A nanobody against a sigma-70-like protein

Our target is a sigma-70-like protein from Bacillales, or possibly one domain of it. The site is a helical surface that mixes charged, polar and nonpolar side chains.

Here is the target: MEMTTTKRQELQRKADVLKQYEVYGYQVAYYLLENEQLAAQAATQALIELLKDEQFFNQPESCQKQRTKQLCMKQSLLAKMSVSASNPSLSRT

And here is the starting binder, a 115-residue nanobody: QLQLVESGGGLVQAGGSMRLSCAASRNIYGFFMGWHRQAPGKQRELVAKIGLITTDYADSVKGRFTISRDNTKNTVYLQMNSLKVEDTAVYYCAATNRPNGETYWGQGTQVTVSS

Modelled complex:
Amino acid sequence: MEMTTTKRQELQRKADVLKQYEVYGYQVAYYLLENEQLAAQAATQALIELLKDEQFFNQPESCQKQRTKQLCMKQSLLAKMSVSASNPSLSRT
Amino acid sequence: QLQLVESGGGLVQAGGSMRLSCAASRNIYGFFMGWHRQAPGKQRELVAKIGLITTDYADSVKGRFTISRDNTKNTVYLQMNSLKVEDTAVYYCAATNRPNGETYWGQGTQVTVSS
């Protein structure tokens, strides 16, 4: 089933909103992870979650920024836990 | 220090296709990458950019050009289809890792579209 013109326009609008937060989300994740690959992966997962959150796209920019920060922090902590589980010696400081 | 080297440019007939590559000297996982072009006598303009999950295109190339990246190969691509004479330009790869950070540029690759 092909996507309608209206659905394509709505997806583009959501993408335009998310573009505003990609750099910020990456910076939040990098602050916590200090690793470019992990930070990009964590921020990517957070942005994918935001794309699925319909209410996000109707909120003011301050709320959008705060939500982006919260999800990037969540994904960063999940990434830290996965690294620790794969290499327990790194987590014993 | 990030060095960018473009390749894949050349001569192509209108209606044809061409793929540009941009090889980076280090990993590009935190970099927001783009392609710009400069036609003779004109200012450099953005053609396409790629972030973490979003892409963006100039209106003049939308539907014809596709930007992609392969972070494991530190390479960004520009697939150009349905080329027009007005696409003739020097194409530059660009990279930045923050909004207020330094932009890194390649030396450019010439694309010439003949009618």
């Amino acid at each position: 089933m092909e996507m309608t013109t209206t659905k394509r326009q709505e997806l583009q609008r959501k993408a335009d909103v998310l573009k505003q937060y990609e750099v910020y989300g990456y910076q939040v994740a990098y602050y916590l992870l200090e690793n470019e690959q992990l930070a990009a992966q964590a921020a990517t997962q957070a942005l994918i979650e935001l794309l699925k959150d319909e209410q996000f796209f109707n909120q003011p920019e301050s709320c959008q920024k705060q939500r982006t920060k919260q999800l990037c922090m969540k994904q960063s902590l999940l990434a830290k836990m996965s690294v620790s589980a794969s290499n327990p010696s790194l987590s014993r400081t | 220090q990030l060095q960018l080297v473009e390749s894949g440019g050349g001569l192509v007939q209108a209606g044809g296709s061409m793929r540009l590559s941009c090889a980076a000297s280090r990993n590009i996982y935190g970099f927001f990458m783009g392609w710009h072009r400069q036609a003779p006598g004109k200012q450099r303009e953005l053609v396409a950019k790629i972030g973490l999950i979003t892409t963006d295109y100039a209106d003049s190339v939308k539907g014809r050009f596709t930007i992609s990246r392969d972070n494991t190969k530190n390479t960004v691509y520009l697939q150009m289809n349905s080329l027009k004479v007005e696409d003739t330009a020097v194409y530059y790869c660009a990279a930045t890792n923050r909004p207020n950070g330094e932009t890194y540029w390649g030396q450019g690759t010439q694309v010439t579209v003949s009618s």

All structures and binding effects here are computed, and none has been tested experimentally. Numbering runs sequentially along each chain, not by an antibody scheme. Each round makes one mutation in the best binder so far, which we'll call the incumbent.

We begin in CDR1, with aspartate in place of Gly30, and predicted binding goes down. Glycine only grazes the target's Tyr26. Aspartate rests against that ring and the target's Glu36, bringing two negative charges together, and the binder's Arg26 loses its salt bridge to Glu36. Repulsion is the likely cause, and glycine stays.

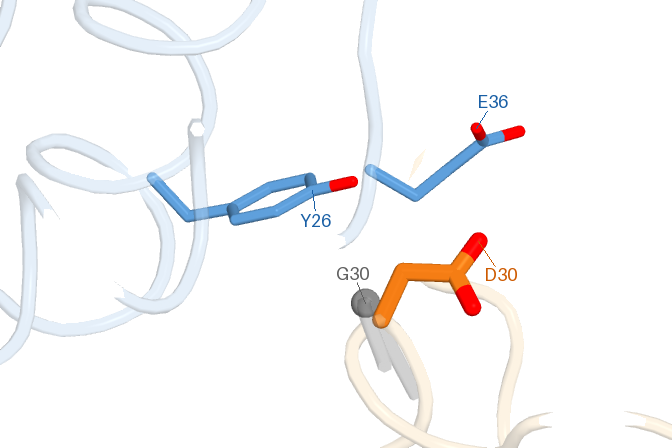
Aspartate (orange) in place of Gly30 (gray), with the target's Tyr26 and Glu36 in blue. The close-ups each come from a single predicted structure, whose polar contacts are dashed; the description keeps to bonds found in a majority of the models.

With leucine in place of Tyr29, the modeled interaction is weakened. Tyrosine leans on the target's Gln37, while leucine reaches Glu36 and Ala40 as well. Elsewhere, though, the binder's Thr55 loses a backbone hydrogen bond to the target's Lys19. Touching more residues is no guarantee of a better design.

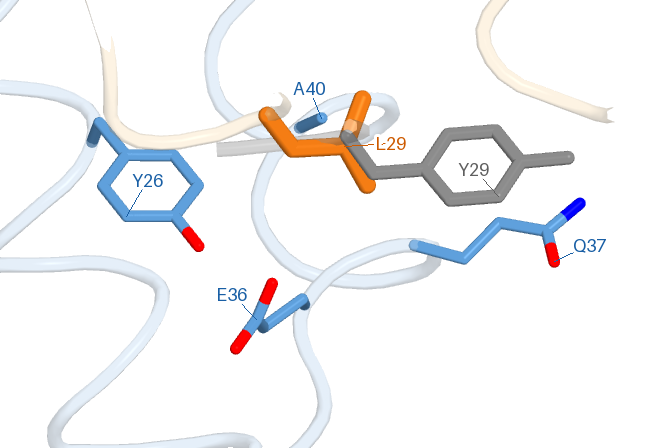
Leucine in place of Tyr29, near the target's Glu36, Gln37 and Ala40.

In CDR2, aspartate in place of Thr54 sharply weakens predicted binding. Threonine sits against the target's Lys19 and Glu22, with both backbone and side-chain hydrogen bonds to the glutamate. The variant has no reliable bound arrangement, so we can only infer that an acid is unwelcome beside Glu22.

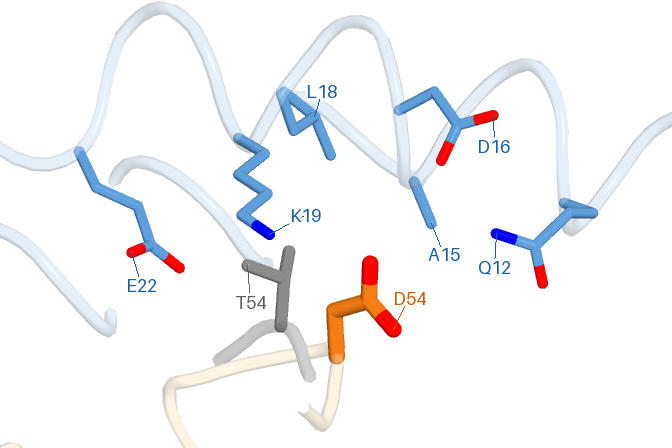
Aspartate in place of Thr54, near the target's Leu18, Lys19 and Glu22.

Consider isoleucine in place of Leu52, which is expected to make binding much worse. Leucine covers a nonpolar patch formed by the target's Ala40, Ala43 and Leu47, while its backbone bonds to Glu22. The variant cannot be placed with confidence. Isoleucine is just as greasy, but it branches next to the backbone, so shape may be the problem.

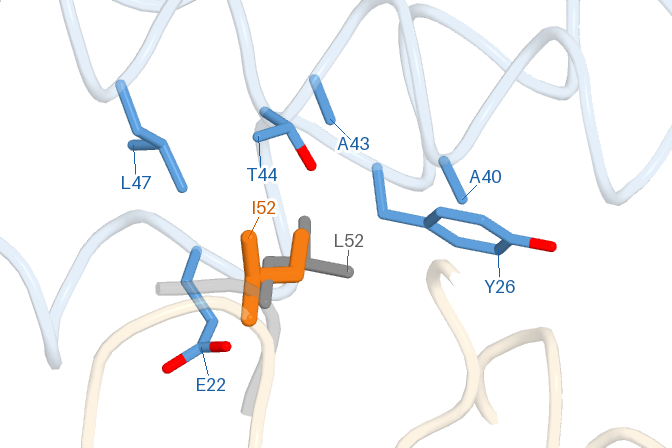
Isoleucine in place of Leu52, near the target's Glu22, Ala40, Ala43 and Leu47.

Tyrosine in place of Thr54 gives a binder predicted to be far looser than the incumbent. No convincing complex emerges. Tyrosine keeps a hydroxyl but carries it at the end of a large ring, probably too far out to reproduce threonine's bond to the target's Glu22.

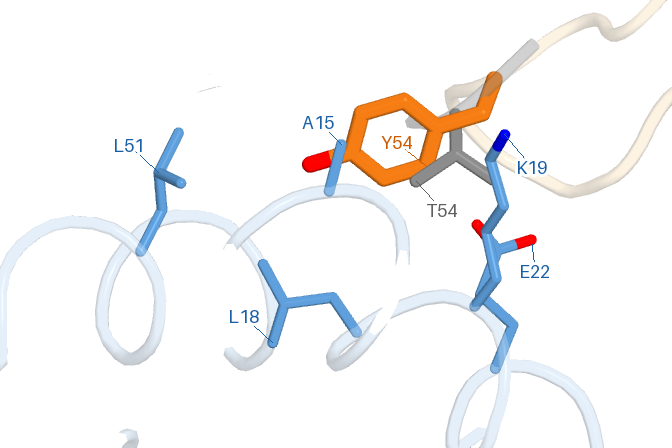
Tyrosine in place of Thr54, near the target's Ala15, Lys19 and Glu22.

With asparagine in place of Ile53, the complex shows badly impaired binding in the prediction. Isoleucine lies against the target's Leu47 and makes a backbone hydrogen bond to Glu22. The variant's position is uncertain, but a polar amide is plausibly a poor partner for that leucine.

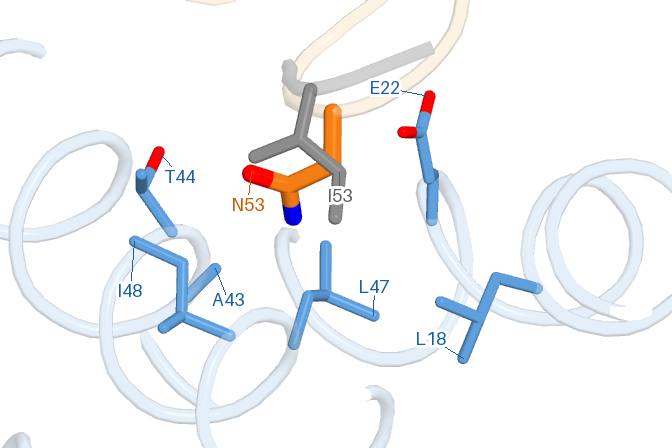
Asparagine in place of Ile53, laid onto the incumbent's pose near the target's Glu22, Thr44 and Leu47.

What happens with glutamine in place of Thr54? Predicted binding goes down steeply, and there are no dependable new contacts to inspect. Glutamine is neutral and can donate hydrogen bonds, so charge alone cannot explain this position. The space by the target's Lys19 and Glu22 seems to suit something both short and uncharged.

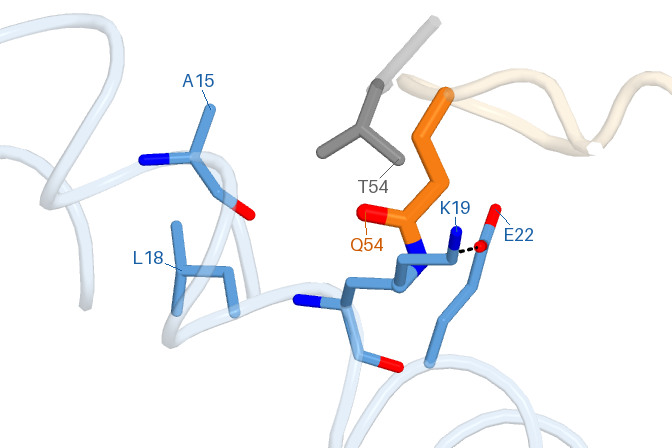
Glutamine in place of Thr54, near the target's Leu18, Lys19 and Glu22.

In the variant with valine in place of Leu52, the computed interaction is greatly weakened. Again we get no trustworthy pose. Valine shares isoleucine's early branch and is shorter, which supports the idea that leucine's shape lets it reach the target's nonpolar patch.

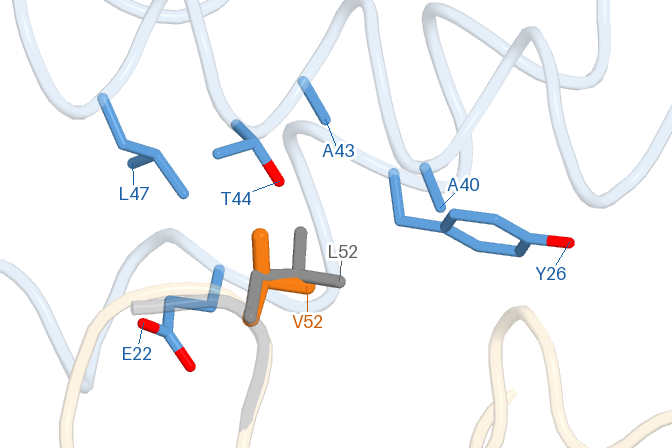
Valine in place of Leu52, laid onto the incumbent's pose near the target's Ala40, Ala43 and Leu47.

Threonine in place of Tyr29 has essentially no effect on predicted binding. Both side chains touch the target's Gln37, so the ring appears dispensable. The starting design remains the incumbent.

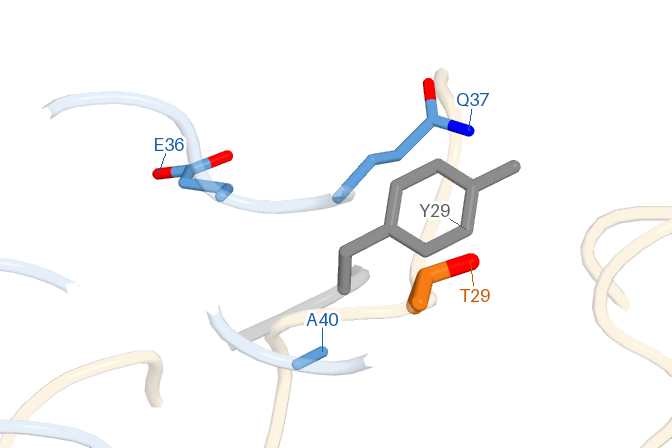
Threonine in place of Tyr29, near the target's Glu36, Gln37 and Ala40.

Now take serine in place of Gly30, which is predicted to improve binding. Where glycine made almost no contact, serine nestles against the target's Tyr26 and Glu36, as aspartate did but without the charge. Contacts also shift around the target's Glu22: the binder's Leu52 and Arg98 now touch it, Arg98 with a salt bridge, while Ile53 and Thr54 lose their hydrogen bonds to it. Filling a small gap may explain the gain, and we carry serine forward.

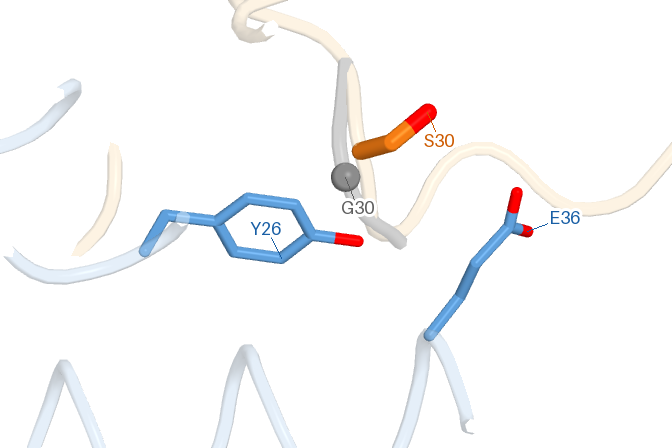
Serine in place of Gly30, near the target's Tyr26 and Glu36.

Histidine in place of Ile53 leaves a binder expected to be much looser than the incumbent. Isoleucine at this stage rests on the target's Thr44 and Leu47, and the variant finds no clear seat. As with asparagine, a polar group seems ill suited to this surface.

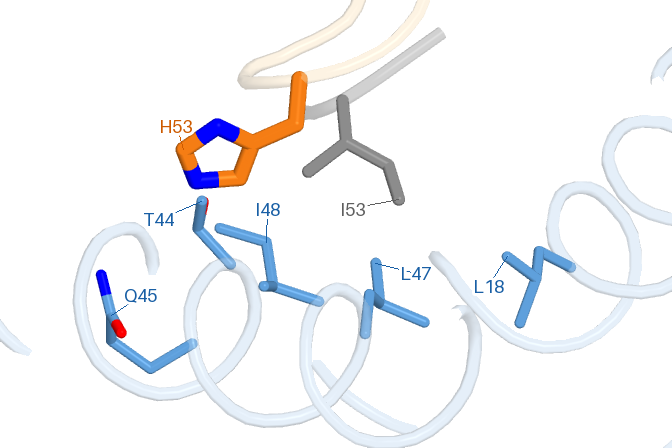
Histidine in place of Ile53, laid onto the incumbent's pose near the target's Thr44, Leu47 and Ile48.

With aspartate in place of Thr55, the modeled complex shows impaired binding. Either residue merely brushes the target's Lys19, so local contacts explain little. The cost may be indirect, since the binder's Arg98 loses its packing and salt bridge with the target's Glu22.

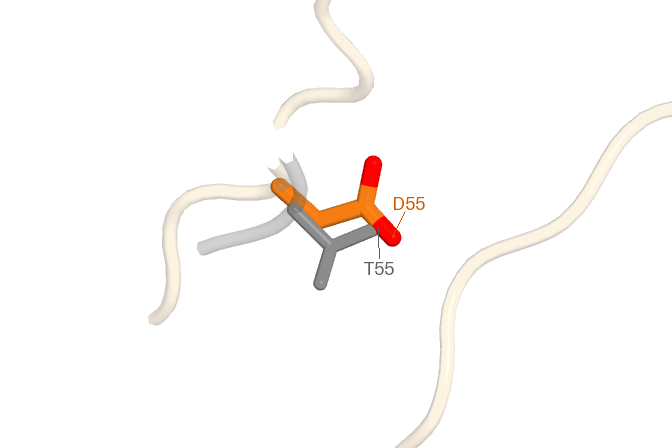
Aspartate in place of Thr55, with no target residue close enough to be drawn.

Put serine in place of Phe32, and predicted binding goes up. Phenylalanine presses on the target's Glu22 and Val23, whereas serine makes no lasting contact. However, the binder's Ile53 and Thr54 regain their backbone hydrogen bonds to Glu22 as Arg98 lets go of it, and Ser30 gains a hydrogen bond to the target's Tyr26. Perhaps the bulky ring keeps CDR2 from settling. This variant becomes the incumbent.

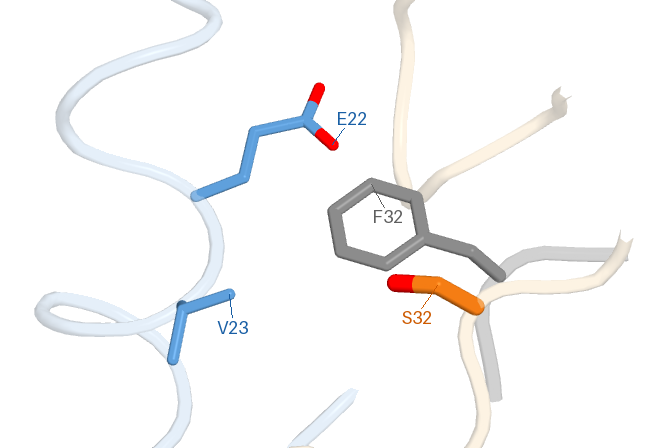
Serine in place of Phe32, near the target's Glu22 and Val23.

In CDR3, with leucine in place of Pro99, the computed interaction is strengthened. Proline in the incumbent touches only the target's Tyr26, while leucine extends along the helix to Gln27 and Tyr30 too. A flexible hydrocarbon side chain probably covers those aromatic rings better. We keep this mutation, although the binder's Asn27 loses a hydrogen bond to the target's Glu36.

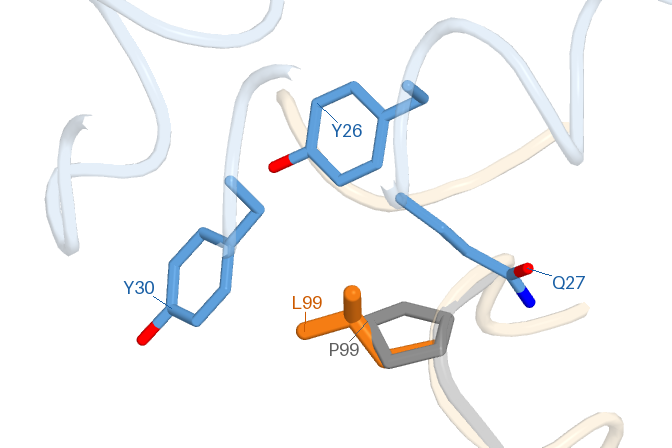
Leucine in place of Pro99, near the target's Tyr26, Gln27 and Tyr30.

Histidine in place of Leu52 weakens predicted binding. It keeps leucine's contacts, reaches the target's Tyr26 and hydrogen bonds to Thr44. Meanwhile the binder's Asn27 recovers its bond to the target's Glu36, and Ile53 comes off Thr44. These contacts don't readily explain the loss, though burying a polar ring on a nonpolar patch may cost more than the new bonds repay.

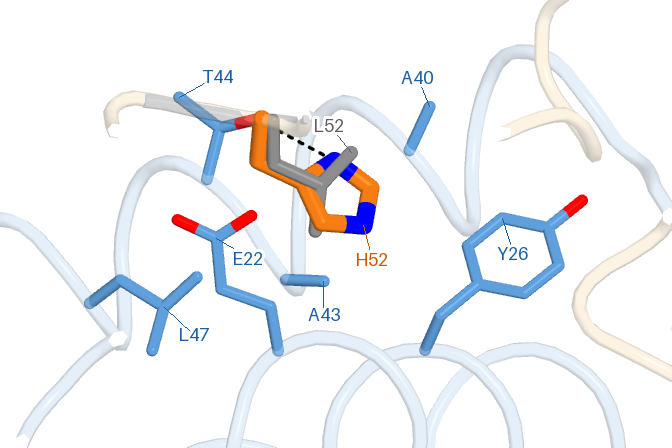
Histidine in place of Leu52, near the target's Glu22, Tyr26, Thr44 and Leu47.

Consider phenylalanine in place of Tyr29, which is expected to leave binding about the same. By now tyrosine lies across the target's Glu36, Gln37 and Ala40, with a hydrogen bond to Gln37. Phenylalanine keeps the packing without the bond, suggesting that the hydroxyl adds little. Tyrosine stays.

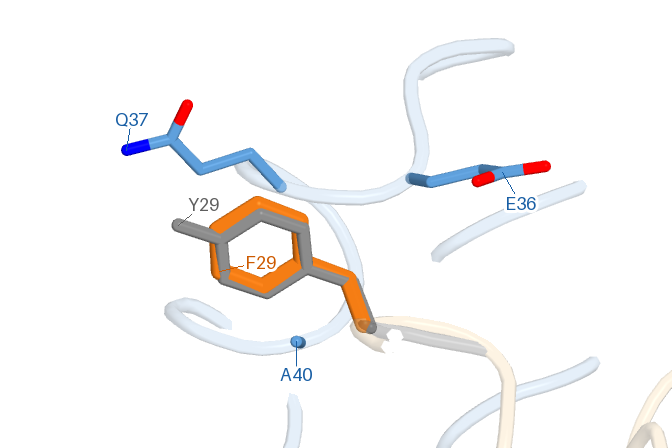
Phenylalanine in place of Tyr29, near the target's Glu36, Gln37 and Ala40.

Tryptophan in place of Leu99 gives a binder predicted to be looser than the incumbent. It still touches the target's Gln27 and Tyr30 but leaves Tyr26, which also loses its hydrogen bond with the binder's Ser30. The double ring may be too large to sit where leucine does.

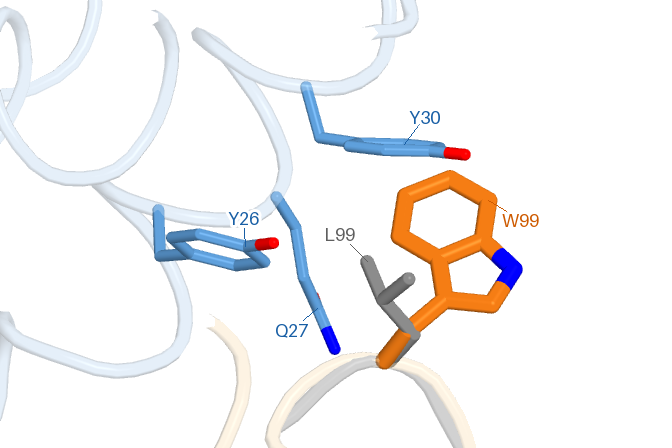
Tryptophan in place of Leu99, near the target's Tyr26, Gln27 and Tyr30.

With alanine in place of Ser30, the modeled complex shows roughly unchanged binding. Alanine stays against the target's Glu36 but gives up serine's packing and hydrogen bond with Tyr26. Being small and uncharged thus seems to matter more than the hydroxyl, and the incumbent stands.

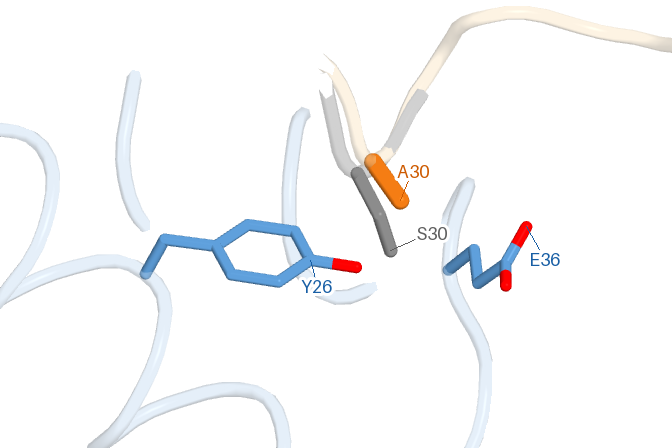
Alanine in place of Ser30, near the target's Tyr26 and Glu36.

The best design of the series therefore has serine in place of Gly30, serine in place of Phe32 and leucine in place of Pro99. It ranks far above the start in predicted binding, and its interface is modeled with confidence.

Here is its sequence: QLQLVESGGGLVQAGGSMRLSCAASRNIYSFSMGWHRQAPGKQRELVAKIGLITTDYADSVKGRFTISRDNTKNTVYLQMNSLKVEDTAVYYCAATNRLNGETYWGQGTQVTVSS

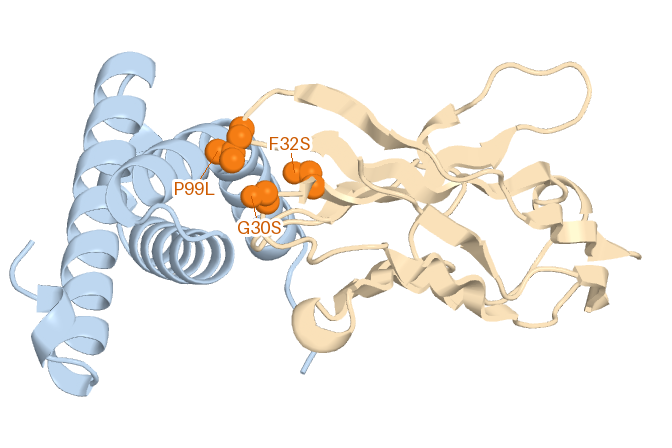
The whole final complex, with the target in pale blue, the binder in pale orange and the side chains that differ from the start as orange spheres.

So what does this target want? The predictions favor an interface built on CDR2, with Leu52 on the target's Ala40, Ala43 and Leu47, a hydrophobic Ile53 beside it, and a compact, neutral Thr54. All three make backbone hydrogen bonds to the target's Glu22, and every replacement tried there fares worse. Salt bridges flank this core, from the binder's Asp56 to the target's Lys19 and from the binder's Arg26 to the target's Glu36, though neither binder residue is varied.

Elsewhere on the binder, the predictions favor a small, uncharged side chain at 30, serine over phenylalanine at 32, and a medium-sized hydrophobic one at 99 to span the target's two tyrosines. Position 29 accepts tyrosine, phenylalanine or threonine, but does less well with leucine. They weigh against acids at 30, 54 and 55, early branching at 52, polar groups at 52 and 53, and oversized side chains at 54 and 99.